Designing a minibinder for a PadR N-terminal domain-containing protein

The binder covers a surface made of two strands, the arginine-bearing loop between them and neighbouring helices, where exposed aromatic rings lie among charged side chains. This surface belongs to a transcription regulator PadR N-terminal domain-containing protein from Euryarchaeota. All structures and binding outcomes here are computed predictions, not measurements.

Target sequence: MGNREKVLKRLRKEIRSGIYSYAVLNILENGEMHGYAIRKSFENLSSGEFVPSEGALYDLLKRLQKQGLVESFWVEDTRPRKCYRLTELGKVVLKDLRREISILRNVIEKVEEVKEWKI

Starting binder, 78 residues: SVPSIEKIEVMLGIASFLDDRIEAAEDTIAVMKRRGGGASPEDIAEEERELAELERLLRQMFRAYKRAVEERERALAQ

Predicted structure:
Amino acid sequence: MGNREKVLKRLRKEIRSGIYSYAVLNILENGEMHGYAIRKSFENLSSGEFVPSEGALYDLLKRLQKQGLVESFWVEDTRPRKCYRLTELGKVVLKDLRREISILRNVIEKVEEVKEWKI
Amino acid sequence: SVPSIEKIEVMLGIASFLDDRIEAAEDTIAVMKRRGGGASPEDIAEEERELAELERLLRQMFRAYKRAVEERERALAQ
Repeated sequence: MGNREKVLKRLRKEIRSGIYSYAVLNILENGEMHGYAIRKSFENLSSGEFVPSEGALYDLLKRLQKQGLVESFWVEDTRPRKCYRLTELGKVVLKDLRREISILRNVIEKVEEVKEWKI
Repeated sequence: SVPSIEKIEVMLGIASFLDDRIEAAEDTIAVMKRRGGGASPEDIAEEERELAELERLLRQMFRAYKRAVEERERALAQ
């Protein structure tokens, strides 16, 4: 893997990591669901263009749990199944993150605009 | 002796791993059964046998986990 590809991979990971976290919190705001359903929600929302790998989603959910934003629990039907939901802190943080993402969206648009400011 | 917190956490980790493998296997079987999947009936049957074994192991581990939690809770209530 060349240097350009290594740099791109690192920067892509940085950009996507925060967005994946935000997306998971939004998905879970609609209700508790098992891990595979969360992944399918990513596929549906992004038309497959922006879907974390199975391992990446698992690691992300573990991090969100350690941060107190998400909790897991077991549901027993025909078999035990691990499910996830937002904690109370997760709901509060999600609301704050929406404000931050709104600001970020505006800033990104302005940064991407080609304007010359000559002194 | 009373099951340790660490032992219970290991049990739960194994259960989580098995749950993840079961969901992946269910998706694989679903893909195999779709039009254009290319899988023979024998291939599908092999995957279904593996899925059933994973489900058996998960139920077994989850029962053991629940017993360990119950034993620890009883011991701590004394």

From the binder's first helix, Leu12, Ala15 and Asp19 rest on target Trp74, while Glu23 pairs with target Arg79 and Arg81. From its second helix, Phe62 lies against target Trp74, Glu76 and Pro80. Each design is compared with the parent sequence, the best one so far.

Does the Glu23→Gln, Leu58→Ala design enhance binding? No, predicted binding falls sharply. The binder cannot be placed reliably, so its new contacts are unknown. Glutamine lacks the charge that pairs with target Arg79 and Arg81, and alanine shortens a side chain resting on target Pro80. Either loss could matter.

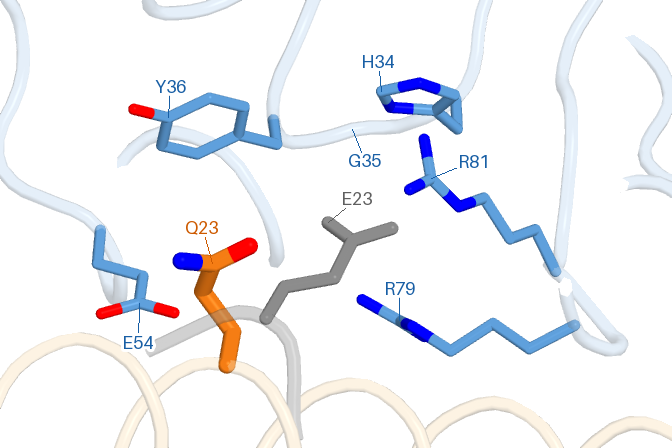
Glu23→Gln near target His34, Tyr36, Arg79 and Arg81, with the old side chain gray, the new one orange and target residues blue. Only one of the repeated predictions is pictured each time, with dashes for its possible hydrogen bonds; only those that persist from model to model count as bonds in the text.

Would Ile22→Ala with Arg59→Trp make the binder better? Probably, yes: predicted binding improves. Ala22 still touches target Arg79. Trp59 keeps the hydrogen bond to the backbone of target Thr78 and adds packing against target Glu76, Thr78, Arg79 and Pro80, suggesting that a broad ring suits this loop. Both edits enter the parent sequence.

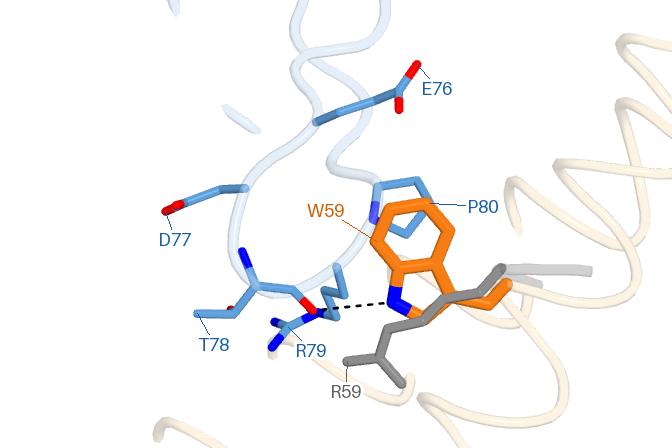
Arg59→Trp beside target Glu76, Thr78, Arg79 and Pro80.

Following Leu12→Ile and Asp19→Thr, how does the binder compare with the parent sequence? It is predicted to bind comparably. Position 12 moves from target Trp74 to Lys82, and the hydrogen bond from position 19 shifts along the target backbone from Lys82 to Pro80. Binder Tyr65 now meets target Trp74, perhaps offsetting lost contacts. Neither edit is kept.

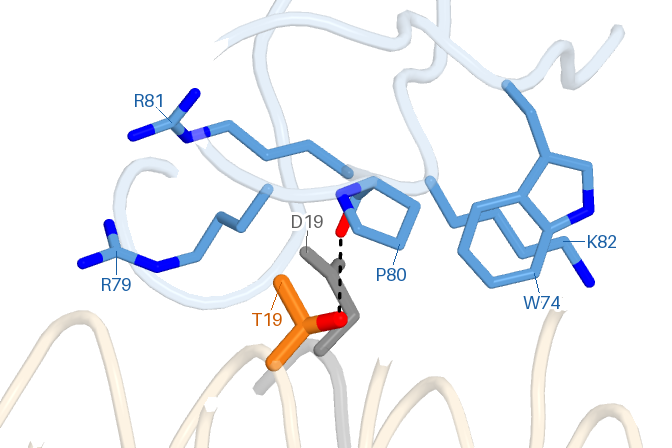
Asp19→Thr near target Trp74, Pro80, Arg81 and Lys82.

Does Glu23→Gln with Glu26→Gly enhance binding? No, it reduces predicted binding. Gln23 still lies against target His34 and Tyr36, but Gly26 makes no lasting contact, and both positions lose their salt bridges to target Arg79 and Arg81. These arginines appear to favor acidic partners.

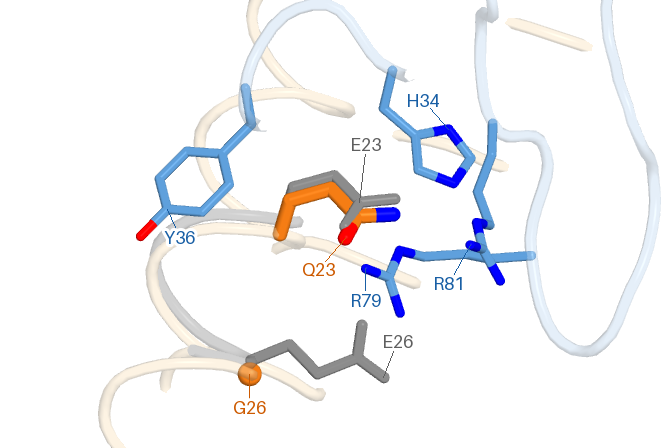
Glu23→Gln and Glu26→Gly with target His34, Tyr36, Arg79 and Arg81.

Would Glu26→Asp with Leu58→Met make the binder better? Probably not; the prediction looks far worse and gives no dependable arrangement. Aspartate may be too short to reach target Arg79 and Arg81, or flexible methionine may fit target Arg79 and Pro80 less well than leucine.

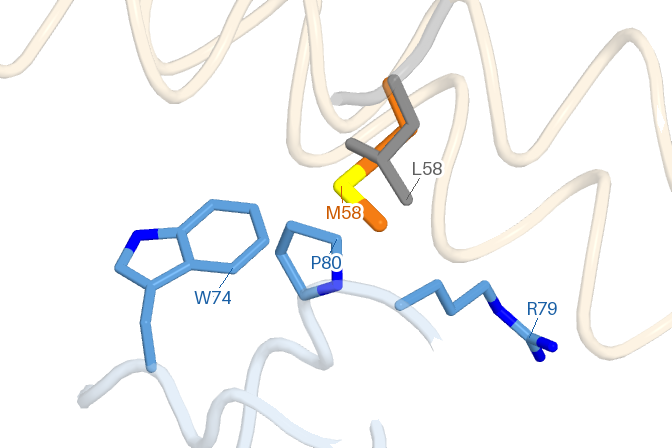
Leu58→Met, overlaid on the parent sequence's pose, near target Trp74, Arg79 and Pro80.

After Ser16→Glu and Arg21→Lys, how does the binder compare? Modelled binding is about the same. Where serine hydrogen-bonds to target Lys82, Glu16 forms salt bridges with target Lys62 and Lys82 and a hydrogen bond to target Tyr58. Lys21, however, only grazes target Glu54, arginine's salt-bridge partner. Gain and loss may cancel, and the parent sequence stays.

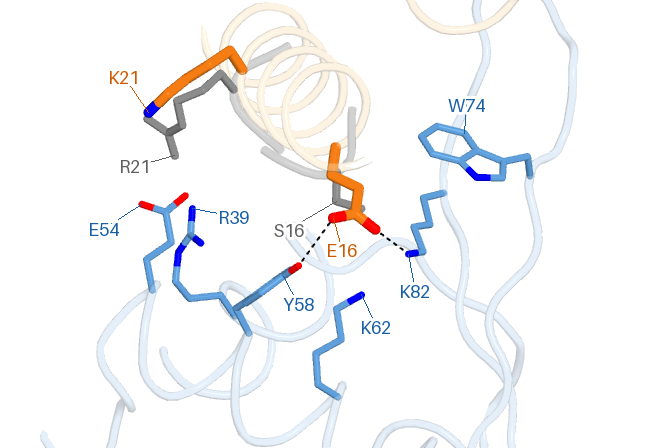
Ser16→Glu and Arg21→Lys among target Glu54, Tyr58, Lys62 and Lys82.

Does the Gly13→Pro, Lys66→Arg design enhance binding? No, it is expected to reduce it. Arg66 preserves the salt bridge to target Glu76, and Pro13 sits more fully against target Tyr58, but binder Leu12 and Ala15 leave target Trp74. Proline lacks a backbone amide hydrogen and may distort the first helix.

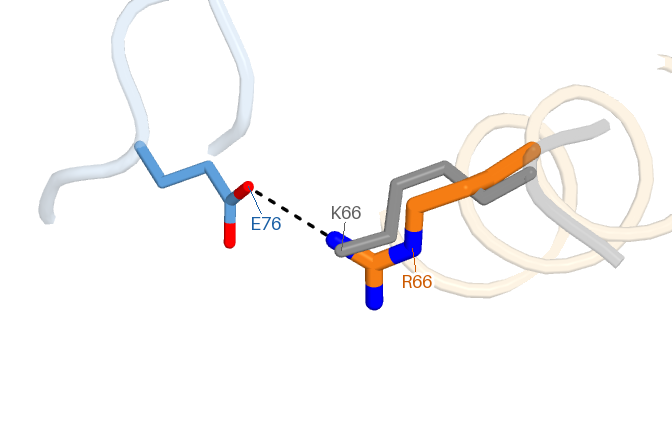
Lys66→Arg beside target Glu76.

Would Ala22→Val with Trp59→Arg improve the binder? Probably not; predicted binding is worse. Val22 touches target Arg79 as alanine does. Arg59 retains the backbone hydrogen bond but gives up packing with target Glu76, Thr78 and Pro80, and binder Glu23 loses its salt bridges. Losing the ring is a likely cause, though valine may contribute.

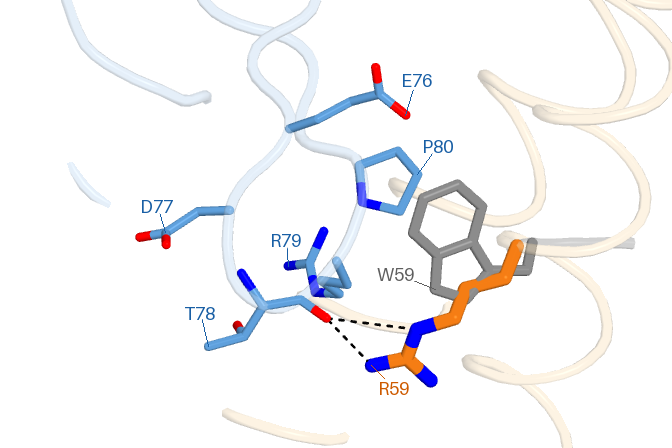
Trp59→Arg beside target Glu76, Thr78, Arg79 and Pro80.

Following Glu23→Tyr and Ala24→Val, how does binding compare? It is predicted to be similar. Val24, like alanine, touches target Tyr36. Tyr23 cannot form salt bridges, but it lies against target His34, Tyr36, Arg79 and Arg81 and hydrogen-bonds to the last, so these contacts may substitute for charge. Neither edit is carried forward.

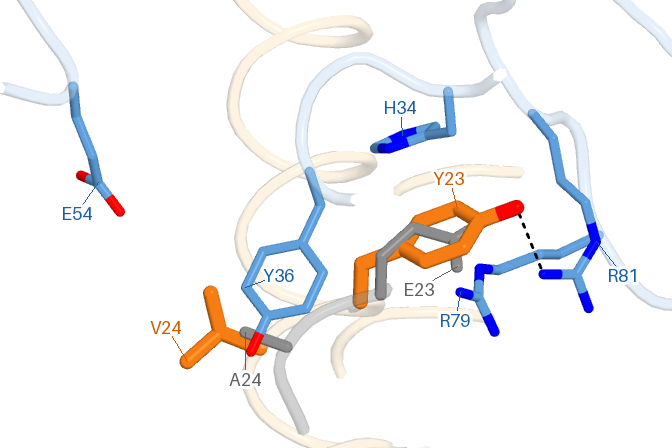
Glu23→Tyr and Ala24→Val with target His34, Tyr36, Arg79 and Arg81.

Does Ala15→Tyr with Phe62→Asn enhance binding? No, computed binding is far weaker. Tyr15 adds contact with target Pro80, but Asn62 loses target Trp74 and Glu76, and binder Asp19 slips off target Trp74 and Arg81. A small amide probably replaces the phenyl ring poorly, and tyrosine may crowd its neighbours.

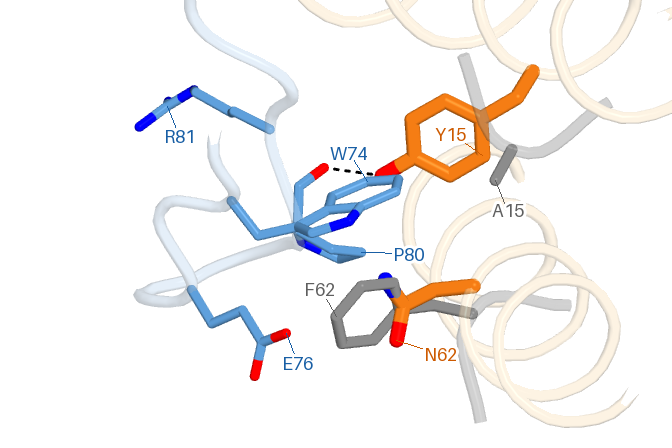
Phe62→Asn and Ala15→Tyr near target Trp74, Glu76 and Pro80.

Would Ser16→Val with Asp20→Phe make the binder better? Probably, yes: it is predicted to bind better. Val16 trades a hydrogen bond to target Lys82 for packing against target Tyr58 and Trp74. Phe20 removes a negative charge close to target Glu54 and settles against that residue and target Gly35, Tyr36 and Arg39. Less repulsion and more buried surface may both help. Both edits join the parent sequence.

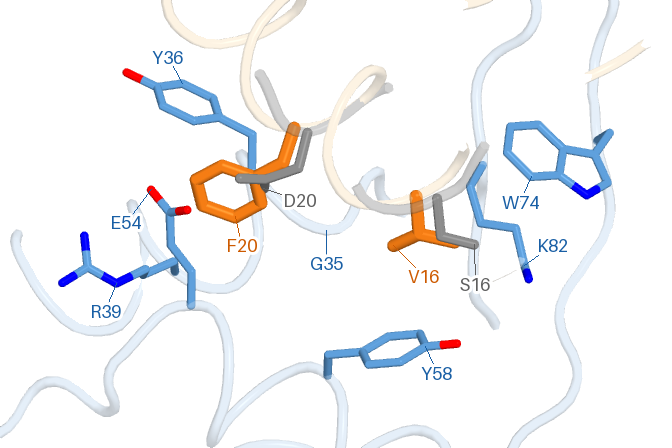
Asp20→Phe and Ser16→Val among target Tyr36, Arg39, Glu54, Tyr58 and Trp74.

Following Asp19→Leu and Glu23→Asp, how does the binder compare? It is predicted to bind far worse, and its placement is uncertain. Leucine's side chain cannot replace Asp19's hydrogen bond to the backbone of target Lys82, and the shorter acid at 23 may not reach target His34, Arg79 and Arg81.

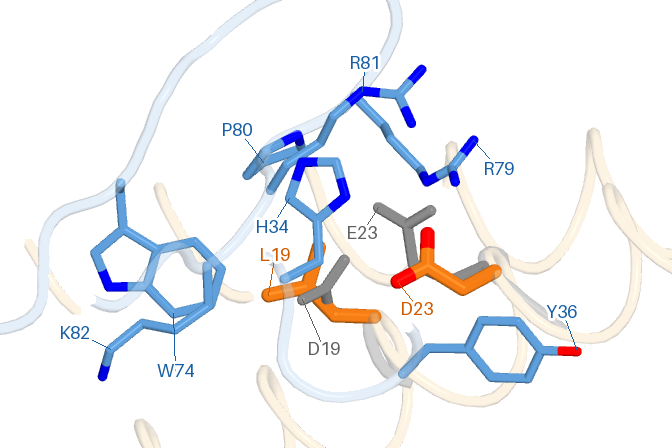
Glu23→Asp and Asp19→Leu, overlaid on the parent sequence's pose, near target His34, Arg79, Arg81 and Lys82.

Does the Phe20→Asp, Trp59→Arg design enhance binding? No, it reduces modelled binding. Asp20 gains a salt bridge to target Arg39 but leaves target Gly35 and Tyr36, while Arg59 holds only the backbone of target Thr78. The new ion pair apparently cannot make up for the lost aromatic packing.

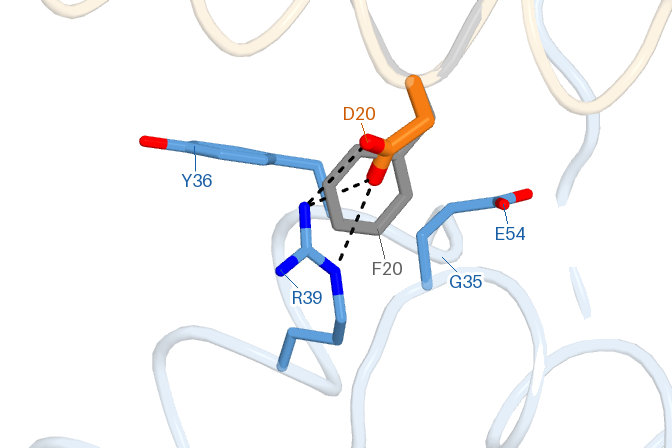
Phe20→Asp near target Gly35, Tyr36, Arg39 and Glu54.

Would Glu55→Gln with Phe62→Leu make the binder better? Probably not; the prediction looks worse. Gln55 still touches target Arg79 but loses the salt bridge. Leu62 meets the same residues as phenylalanine, yet binder Trp59 lets go of target Thr78. Either edit could loosen the second helix's seat on the loop.

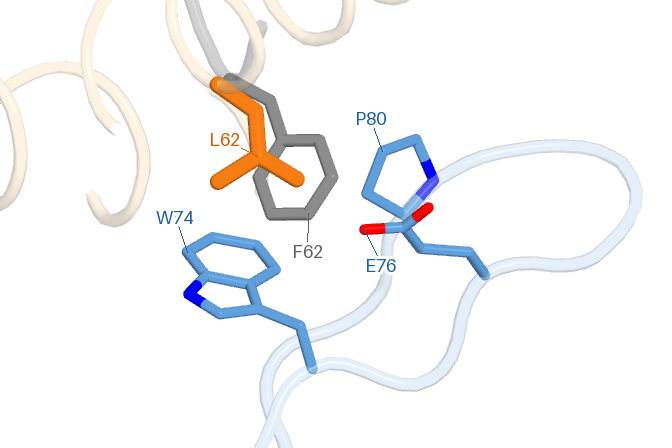
Phe62→Leu beside target Trp74, Glu76 and Pro80.

After Glu23→Asn and Phe62→Leu, how does the binder compare? It is expected to bind worse than the parent sequence. Asn23 offers target Arg79 and Arg81 hydrogen bonds in place of salt bridges. Leu62 loses target Glu76, and binder Leu12 and Val16 leave target Trp74. Lost charge and lost bulk are both plausible causes.

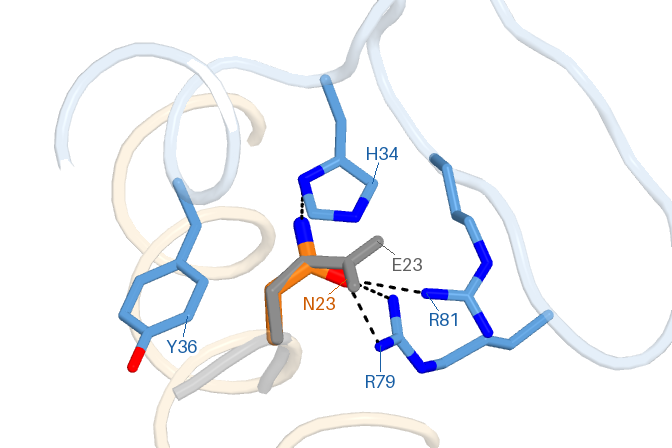
Glu23→Asn with target His34, Tyr36, Arg79 and Arg81.

Does Ala15→Trp with Val16→Leu enhance binding? No, predicted binding declines. Trp15 reaches beyond target Trp74 to Pro80, Arg81 and Lys82, but Leu16 loses target Trp74, and binder Asp19 loses its hold on target Arg81 and Lys82. The large ring may displace contacts more useful than those it adds.

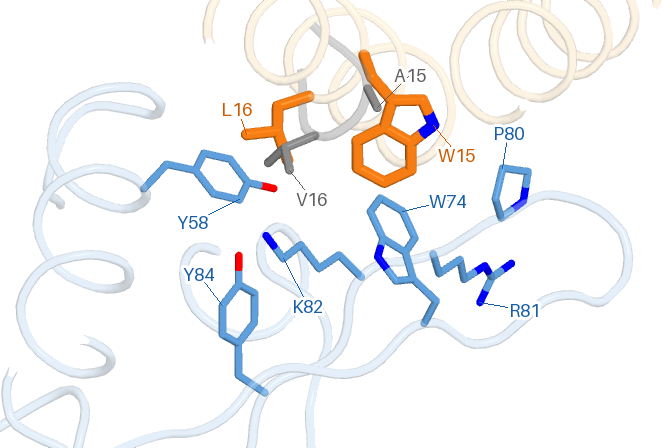
Ala15→Trp and Val16→Leu among target Tyr58, Trp74, Pro80, Arg81 and Lys82.

Would Glu26→Arg with Phe62→Glu make the binder better? Probably not; predicted binding is far worse. Arg26 replaces salt bridges with a positive charge beside target Arg79, and Glu62 replaces a hydrophobic ring with a negative charge beside target Glu76. Repulsion at either site could explain the drop.

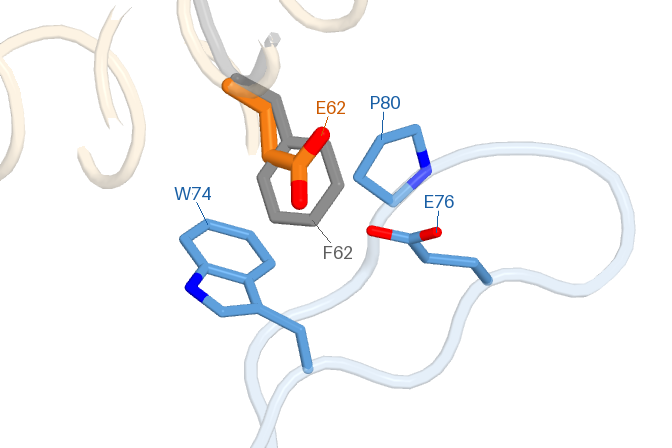
Phe62→Glu beside target Trp74, Glu76 and Pro80.

The best design carries Ser16→Val, Asp20→Phe, Ile22→Ala and Arg59→Trp, and is predicted to bind far better than the start, with a confidently modelled interface.

Final sequence: SVPSIEKIEVMLGIAVFLDFRAEAAEDTIAVMKRRGGGASPEDIAEEERELAELERLLWQMFRAYKRAVEERERALAQ

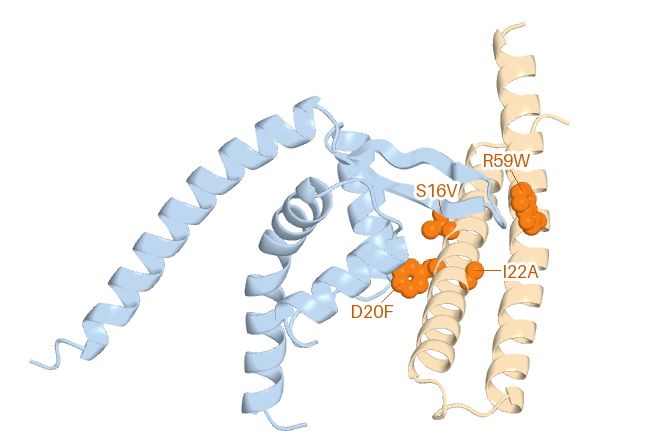
The final complex, with the target pale blue, the binder pale orange and side chains that differ from the start as orange spheres.

Because the edits come in pairs, preferences at single positions are inferences. The predictions favor aromatic rings at binder positions 20, 59 and 62: phenylalanine against target Tyr36 and Arg39, tryptophan along the target loop, and phenylalanine over target Trp74 and Pro80. Compact Ala15 and Val16 suit the space beside target Trp74.

They also favor binder Asp19 at the backbone of target Lys82, and glutamates at binder positions 23, 26 and 55 facing the target's Arg79 and Arg81 patch, although threonine at 19 and tyrosine at 23 appear tolerated. They disfavor designs that shorten those glutamates or turn them into amides, put a large ring at 15 or proline at 13, remove the interface aromatics, or set like charges beside target Arg79 and Glu76.